Design review of a minibinder against ClpS

The target was the ATP-dependent Clp protease adaptor ClpS from an Armatimonadota bacterium: MSVAEMRTGTATDERQDTGTDAGLTLPRKVVLHNCSCHTFQQVIVALVKSLNMSTDQAEQLAWMVHLTGAAVVYEGDVERCELIASQIEAWAGPGSTGLPLKVTVEE

The starting design was an 87-residue helical minibinder: SEEDDEEDEELYRELAAEIMYLFERFFKKHPEISMEEYEEAREKFKAKIEKLSLKELKGFKRFITRLIKSGKLDELIEFLKKIKDPP

Here is the predicted structure of the unmutated complex.
């Protein structure tokens, strides 16, 4: 079993993509950020639904985000990361202030 | 009610103490963490705990217990390093 279930989505690495937008092949991270506007349950539901993880895993990540400010919840190709980030925001819904859950796609 | 509030406050303090004890046990196993680093992390961690409701504190106890039982030392050390100043 691999160390991580990272998916690059391609057979190539970035060294093979010279002379173009090399950022397109780099693995990306979906990063969930802490906010006071969403409940733990909203965050847990968003993670379970978007990433098909167990409730226990989602709870661990929600706590890590709450206590340290942010956590990586997925690593993979940029297109998959952007889809997952969008799904997390959609499942979490607006928070108490009306703002979406803060989810970013980062290198 | 006032009786429920007092019972909740006492339970809160008991859970918080148990959680802080788990932190102290962790430090005993990891001499690579200096006393100064430990004290800084402890105070930041305590400050974050103090903002949790009683229900959240019960969930946090599960979180910490799972980290310690996993035996994944690197995860716990990373957690301690990642505890940031309160916003």
């Amino acid at each position: 079993m691999s160390v991580a279930e990272m998916r690059t989505g391609t057979a190539t690495d970035e060294r093979q993509d010279t002379g173009t937008d090399a950022g397109l092949t780099l693995p990306r991270k979906v990063v969930l950020h802490n906010c006071s506007c969403h409940t733990f349950q909203q965050v847990i539901v968003a993670l379970v639904k978007s990433l098909n993880m167990s409730t226990d895993q989602a709870e661990q990540l929600a706590w890590m985000v709450h206590l340290t400010g942010a956590a990586v919840v997925y690593e993979g190709d940029v297109e998959r990361c952007e889809l997952i980030a969008s799904q997390i925001e959609a499942w979490a819904g607006p928070g108490s202030t009306g703002l979406p859950l803060k989810v970013t796609v980062e290198e | 009610s006032e009786e429920d509030d007092e019972e909740d406050e006492e339970l809160y303090r008991e859970l918080a103490a148990e959680i802080m004890y788990l932190f102290e046990r962790f430090f005993k196993k990891h001499p690579e963490i200096s006393m100064e680093e430990y004290e800084e992390a402890r105070e930041k961690f305590k400050a974050k705990i103090e903002k949790l409701s009683l229900k959240e504190l019960k969930g946090f106890k599960r979180f910490i217990t799972r980290l310690i039982k996993s035996g994944k030392l690197d995860e716990l050390i990373e957690f301690l390093k990642k505890i940031k100043d309160p916003p």

The site was a helical surface of the target. Trp63, Met64 and Leu67 formed a hydrophobic patch, with Phe40, Gln41, His66 and Thr68 nearby and the polar Asp56, Glu59 and Gln60 to one side. The binder faced it mainly with helix 3, supported by helices 2 and 4. All structures and binding outcomes here were computed, not measured. Each candidate was compared with the parent, the best design up to that point, and all mutations were in the binder.

F60L was inferior to the starting design by the score. In helix 3, the binder's Phe60 had rested against the target's Trp63 and Leu67, and with leucine there no reliable complex was predicted. Leucine is also hydrophobic, so the loss probably reflected the ring's size and flat shape.

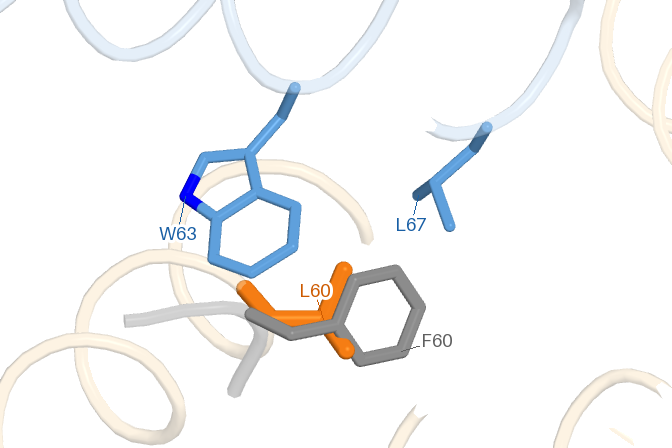
F60L is shown beside the target's Trp63 and Leu67, with the old side chain in gray, the new one in orange and target residues in blue. Only one of the repeated predictions is pictured each time, with dashes for its possible hydrogen bonds; the text goes by what most predictions agree on, which may be fewer bonds.

F60D also scored as inferior, with an uncertain binding mode. It put a short, charged side chain where the ring had met the target's Trp63 and Leu67. Burying a carboxylate against such residues is usually costly.

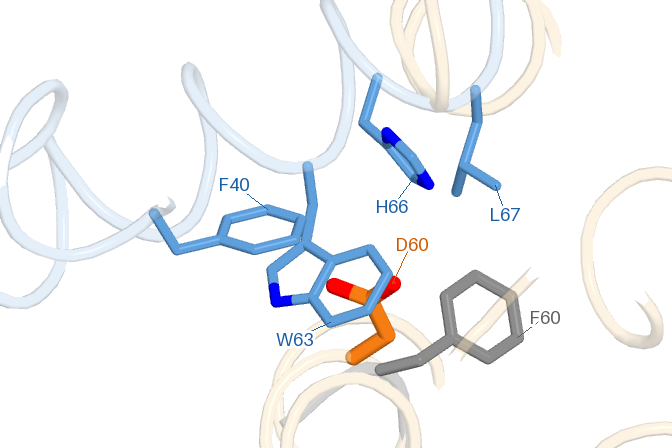
F60D is overlaid on the parent's pose, with the target's Phe40, Trp63, His66 and Leu67.

R62Y/R66Q/L67V/F79E was inferior by the score and could not be placed with confidence. It removed both helix 3 arginines that paired with target acids: Arg62 with Glu59, and Arg66 with Asp56 and Glu59. It also shortened the binder's Leu67 and put a charge in place of Phe79, which had lain against the target's Leu67 and Thr68. Any of these could have contributed.

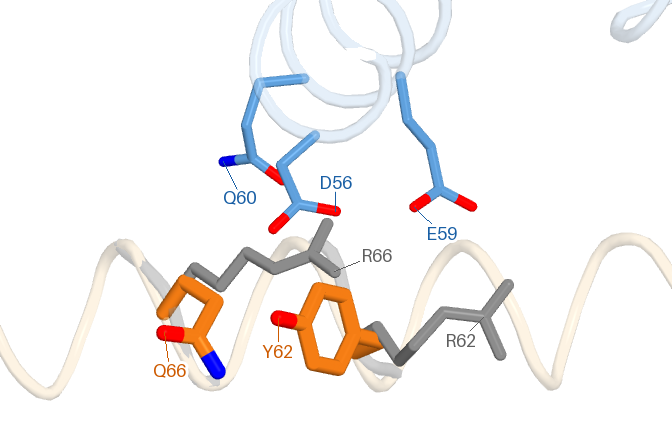
R66Q and R62Y are overlaid on the parent's pose near the target's Asp56, Glu59 and Gln60.

With F79W, the score was inferior to the parent's. The helix 4 phenylalanine had touched the target's Leu67 and Thr68, while the tryptophan variant had no dependable pose. The larger indole may have been too bulky for that space.

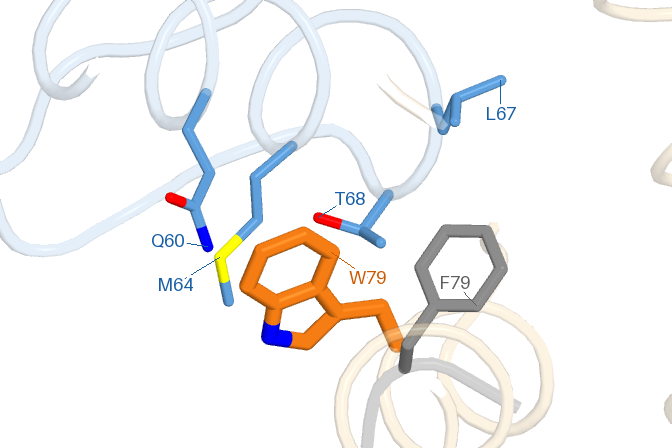
F79W is shown with the target's Gln60, Met64, Leu67 and Thr68.

F63L came out inferior by the score. The binder's Phe63 sat centrally in helix 3, spanning the target's Gln60, Trp63, Met64 and Leu67, and its backbone formed a hydrogen bond with Gln60. The leucine variant's placement was uncertain, suggesting that a smaller side chain could not cover this broad patch.

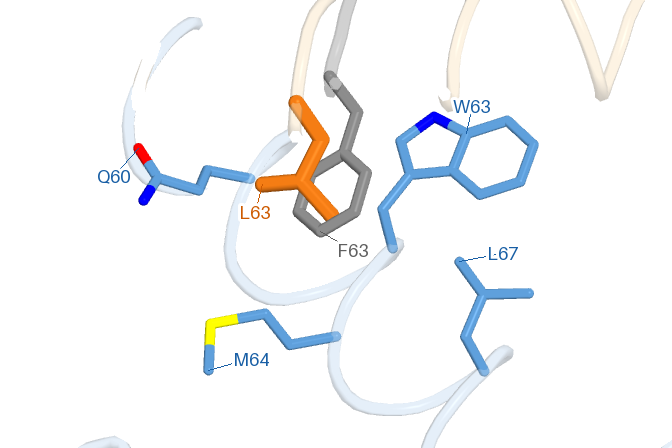
F63L is shown against the target's Gln60, Trp63, Met64 and Leu67.

F79I was superior by the score and became the parent. Isoleucine kept the contacts with the target's Leu67 and Thr68 and also reached Met64. Given the tryptophan result, a compact, branched hydrophobic side chain seemed to fit here better than a ring.

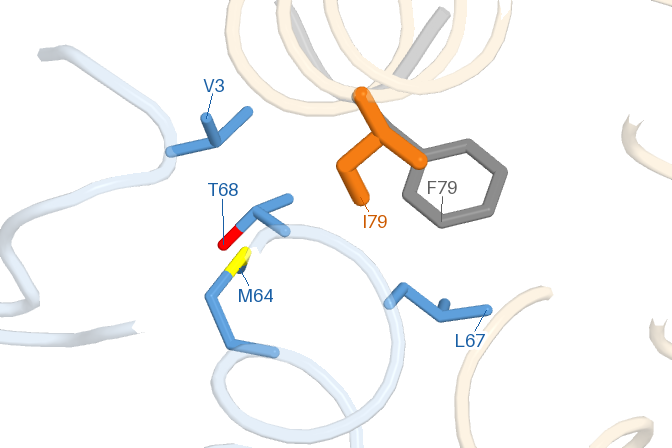
F79I is shown with the target's Val3, Met64, Leu67 and Thr68.

L67M proved inferior to this new parent by the score. The binder's Leu67, in helix 3, had only grazed the target's Gln60, and methionine made no persistent contact with the target. So marginal a change in contacts did little to explain the result.

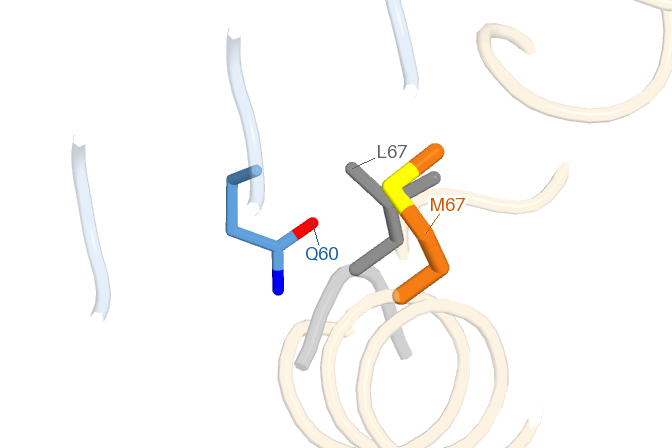
L67M is shown near the target's Gln60.

R62Q/F63L/E78R/I83V was far inferior by the score, and its pose was unreliable. It removed the charge that paired Arg62 with the target's Glu59 and repeated the unfavorable replacement of the binder's Phe63. The binder's Glu78 had made no lasting target contact and Ile83 very little, so the first two mutations were the likelier causes.

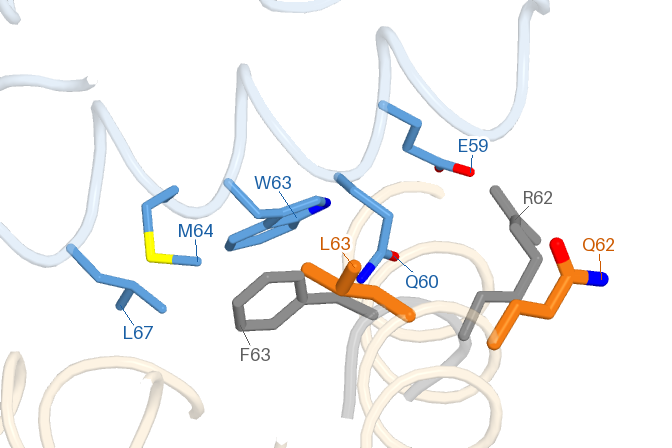
F63L and R62Q are overlaid on the parent's pose with the target's Glu59, Gln60, Trp63, Met64 and Leu67.

F23L/F45V/G59S/L67M scored as superior, and all four mutations were carried forward. In helix 3, Gly59 had hardly reached the target's Glu59 and Trp63, whereas serine formed hydrogen bonds with both and lay against the tryptophan. Binder positions 23 and 45 made no steady target contact before or after, Met67 only brushed the target's Gln60, and Phe60 lost its contact with the target's Leu67. Serine offered the most visible explanation, especially as L67M alone had been inferior, but no candidate isolated its contribution.

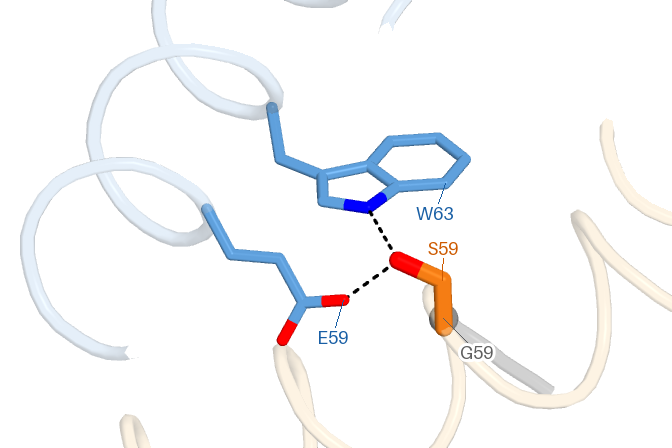
G59S is shown beside the target's Glu59 and Trp63.

By the score, E56D/R62L/F63M/I83V was far inferior, and no convincing complex emerged. The binder lost the salt bridge from Arg62 to the target's Glu59 and the central ring of Phe63. Ile83, which now leaned on the target's Leu67, was shortened, as was the peripheral Glu56. A flexible methionine may have been a poor substitute for the ring, although the effects could not be separated.

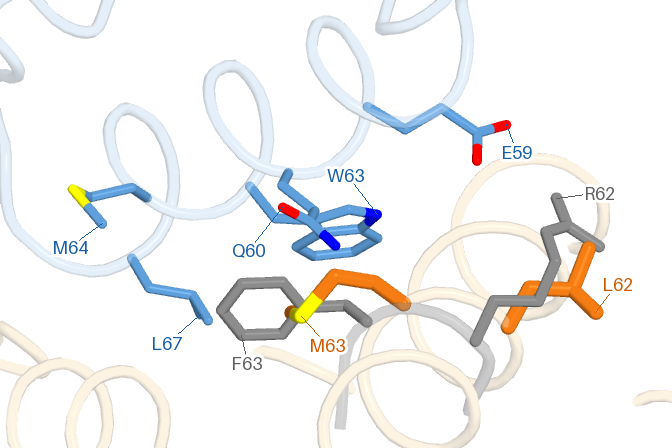
F63M and R62L are shown with the target's Glu59, Gln60, Trp63, Met64 and Leu67.

L52F yielded an inferior score. This binder residue, in the loop before helix 3, touched the target's Trp63 as either leucine or phenylalanine. The contacts did not explain the decline, but an extra ring beside the tryptophan was evidently not enough to help.

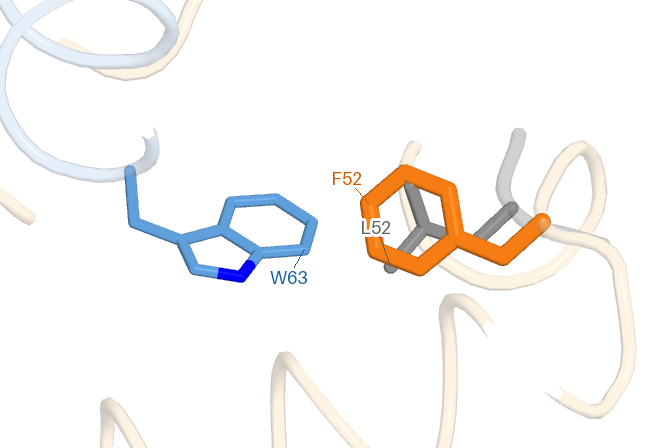
L52F is shown next to the target's Trp63.

E56W/F60L/F63N/R66I was far inferior by the score, leaving the binder without a credible pose. It stripped helix 3 of both rings that met the target's Trp63 and of the arginine that bridged the target's Asp56 and Glu59. A tryptophan at binder position 56, previously barely in contact, did not make up for these combined losses.

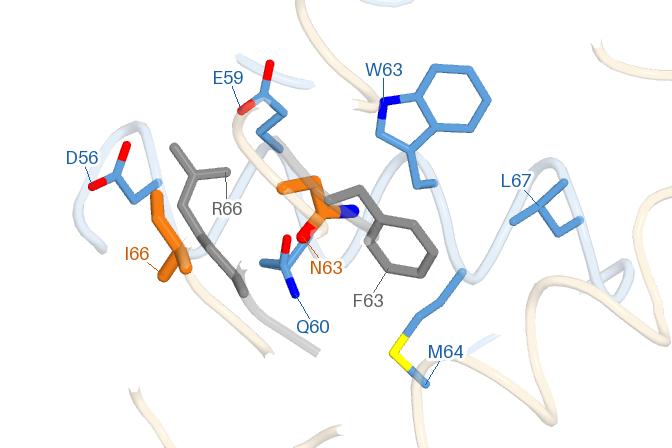
F63N and R66I are overlaid on the parent's pose with the target's Asp56, Glu59, Gln60, Trp63, Met64 and Leu67.

R62H was likewise inferior by the score. The binder's arginine had formed a salt bridge with the target's Glu59, while histidine only skimmed Asp56 and Glu59. Histidine is shorter and mostly neutral, so this single mutation suggested a need for both reach and positive charge.

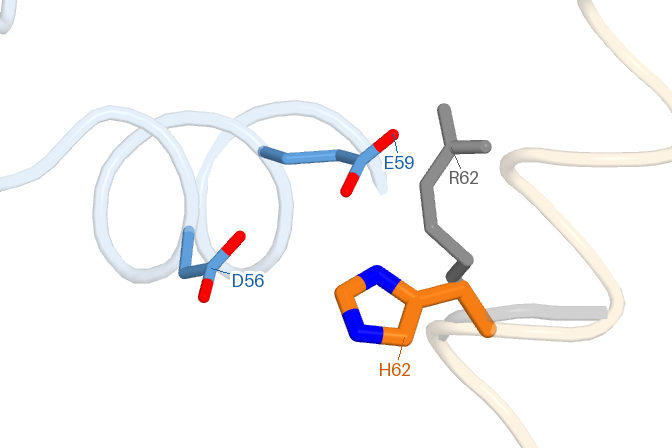
R62H is shown near the target's Asp56 and Glu59.

For S59W, the score was far inferior. The binder's serine had fitted closely against the target's Trp63, with hydrogen bonds to it and to Glu59. The variant had no trustworthy pose, plausibly because an indole could not fit a space that had accommodated glycine and serine.

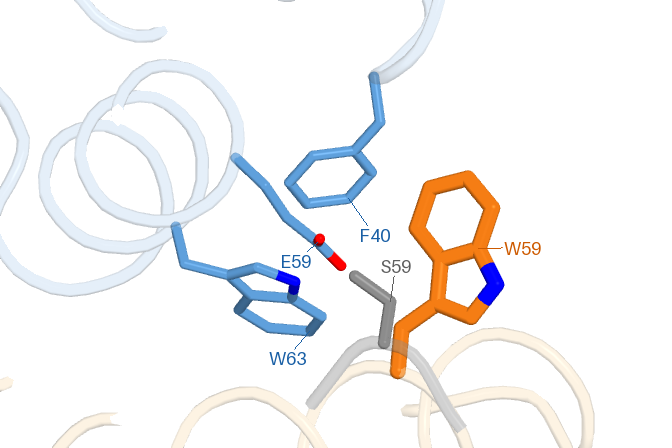
S59W is shown with the target's Phe40, Glu59 and Trp63.

K48F was far superior by the score and became the parent. In helix 2, the binder's Lys48 had been hydrogen-bonded to the target's His66, whereas phenylalanine settled against the target's Trp63. The binder's C-terminal tail also engaged, with Asp85 making a backbone hydrogen bond to His66 and Pro87 resting on the target's Phe40 and Trp63. Meanwhile, the binder's Leu52 lost contact with Trp63, and its Lys82 with the target's Thr68. The gain in predicted binding may have come from both the new aromatic contact and this rearrangement.

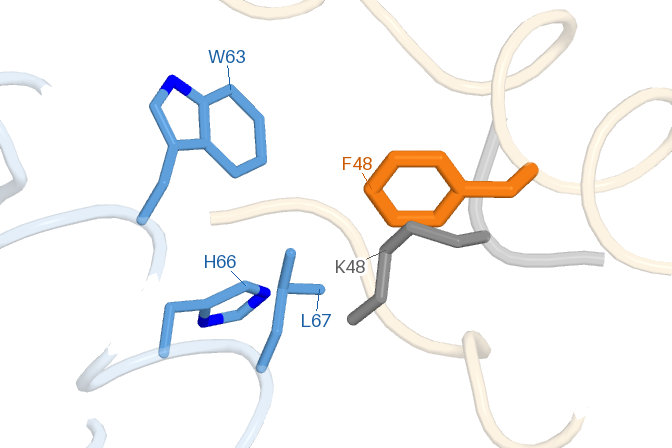
K48F is shown with the target's Trp63, His66 and Leu67.

F48N/E56P/F60R/R66Y scored as far inferior, with no well-defined binding mode. The binder's Phe48 and Phe60, both against the target's Trp63, gave way to polar side chains, and Arg66 no longer supplied a charge for the target's Asp56 and Glu59. Proline may also have disturbed the start of helix 3. No single cause could be assigned.

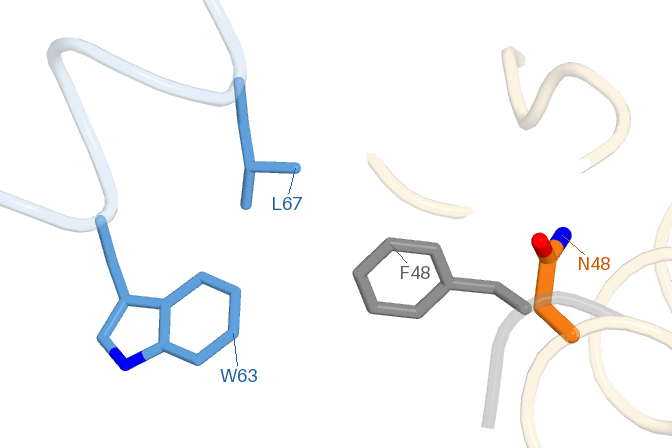
F48N is overlaid on the parent's pose beside the target's Trp63 and Leu67.

E2N was about level with the parent by the score and was not kept. Neither side chain at this position, near the start of the binder's helix 1, made stable contact with the target, consistent with the neutral result.

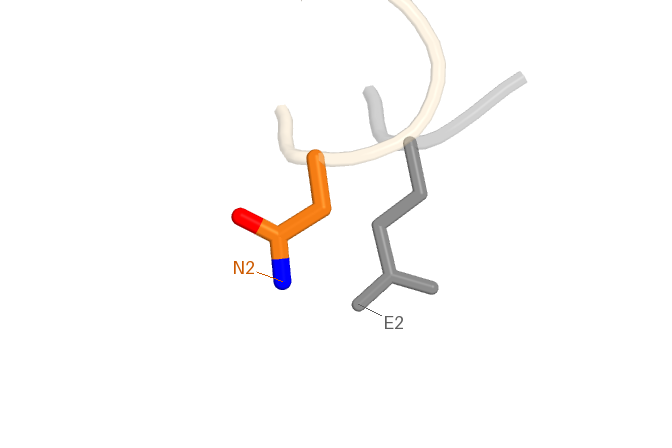
E2N is shown with no target residue close enough to be drawn.

F60L, applied to the current parent, was inferior by the score. This time the complex held, and leucine touched the target's Trp63 as phenylalanine had. The same preference in two backgrounds suggested that the ring filled this space better, even when the contact partner was unchanged.

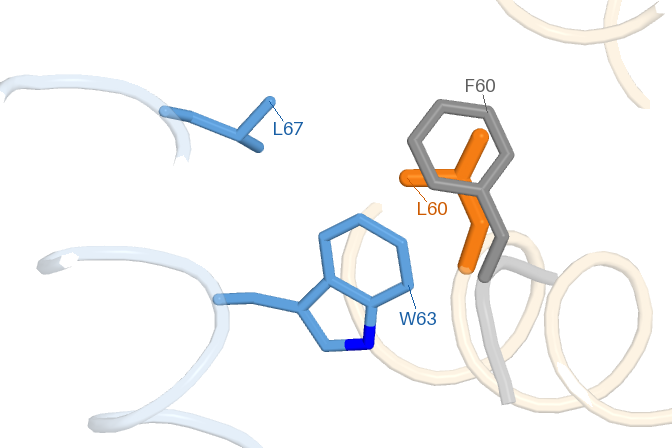
F60L is shown with the target's Trp63 and Leu67.

K55E/F60Y/I79V/D85N gave an inferior score. The smaller Val79 kept the target's Met64 and Leu67 but lost Thr68, and Glu55 gave up the lysine's faint contact with the target's Gln41. The binder's Tyr60 still met the target's Trp63, and Asn85 preserved the backbone hydrogen bond to His66. Reduced packing at position 79 was a plausible cause, but the added hydroxyl and altered charges could also have mattered.

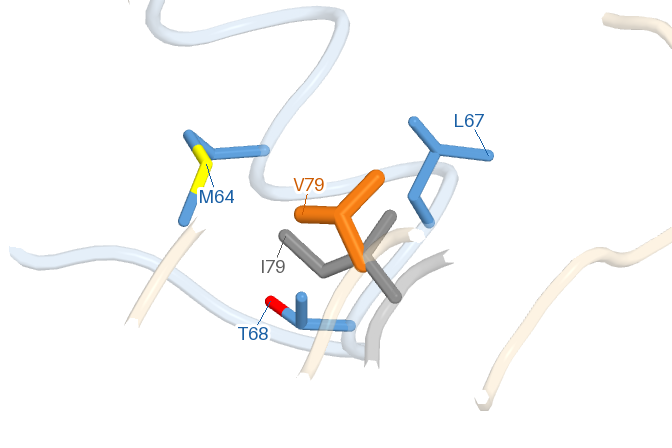
I79V is shown with the target's Met64, Leu67 and Thr68.

The best design overall was the K48F candidate, which carried F23L/F45V/K48F/G59S/L67M/F79I. It was far superior to the start by the score, and its interface was predicted with confidence: SEEDDEEDEELYRELAAEIMYLLERFFKKHPEISMEEYEEAREKVKAFIEKLSLKELKSFKRFITRMIKSGKLDELIEILKKIKDPP

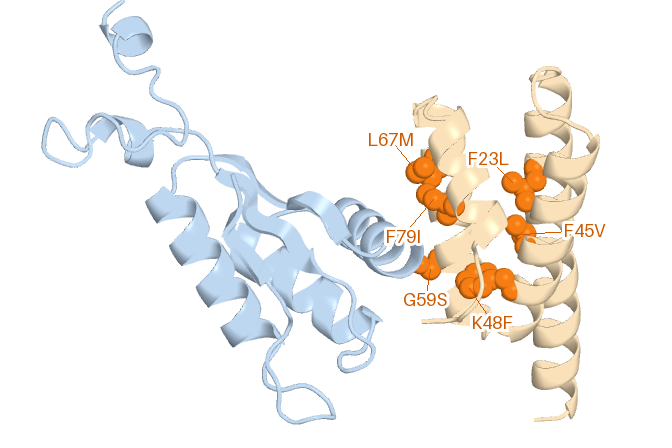
The final complex is shown with the target in pale blue, the binder in pale orange and the side chains that differ from the start as orange spheres.

The predictions favored a binder that surrounded the target's Trp63 and covered the neighboring Met64 and Leu67. Phenylalanines at binder positions 48, 60 and 63 formed this hydrophobic center, with Phe63 spanning the patch. Position 59 suited a small side chain, with serine providing hydrogen bonds to the target's Glu59 and Trp63. Position 79 favored isoleucine over aromatic rings against the target's Met64, Leu67 and Thr68. Arginines at binder positions 62 and 66 complemented the target's acidic edge at Asp56 and Glu59, although only Arg62 was tested alone. In the binder's tail, Ile83, Asp85 and Pro87 extended the modelled interface over the target's Leu67, His66 and Phe40.

The predictions argued against shrinking the binder's Phe60 or Phe63, putting a charge at position 60, or giving up the arginine salt bridges. They also disfavored tryptophan at binder positions 59 and 79 and phenylalanine at position 52. Added aromatic bulk helped only at position 48, where the new ring met the target's Trp63.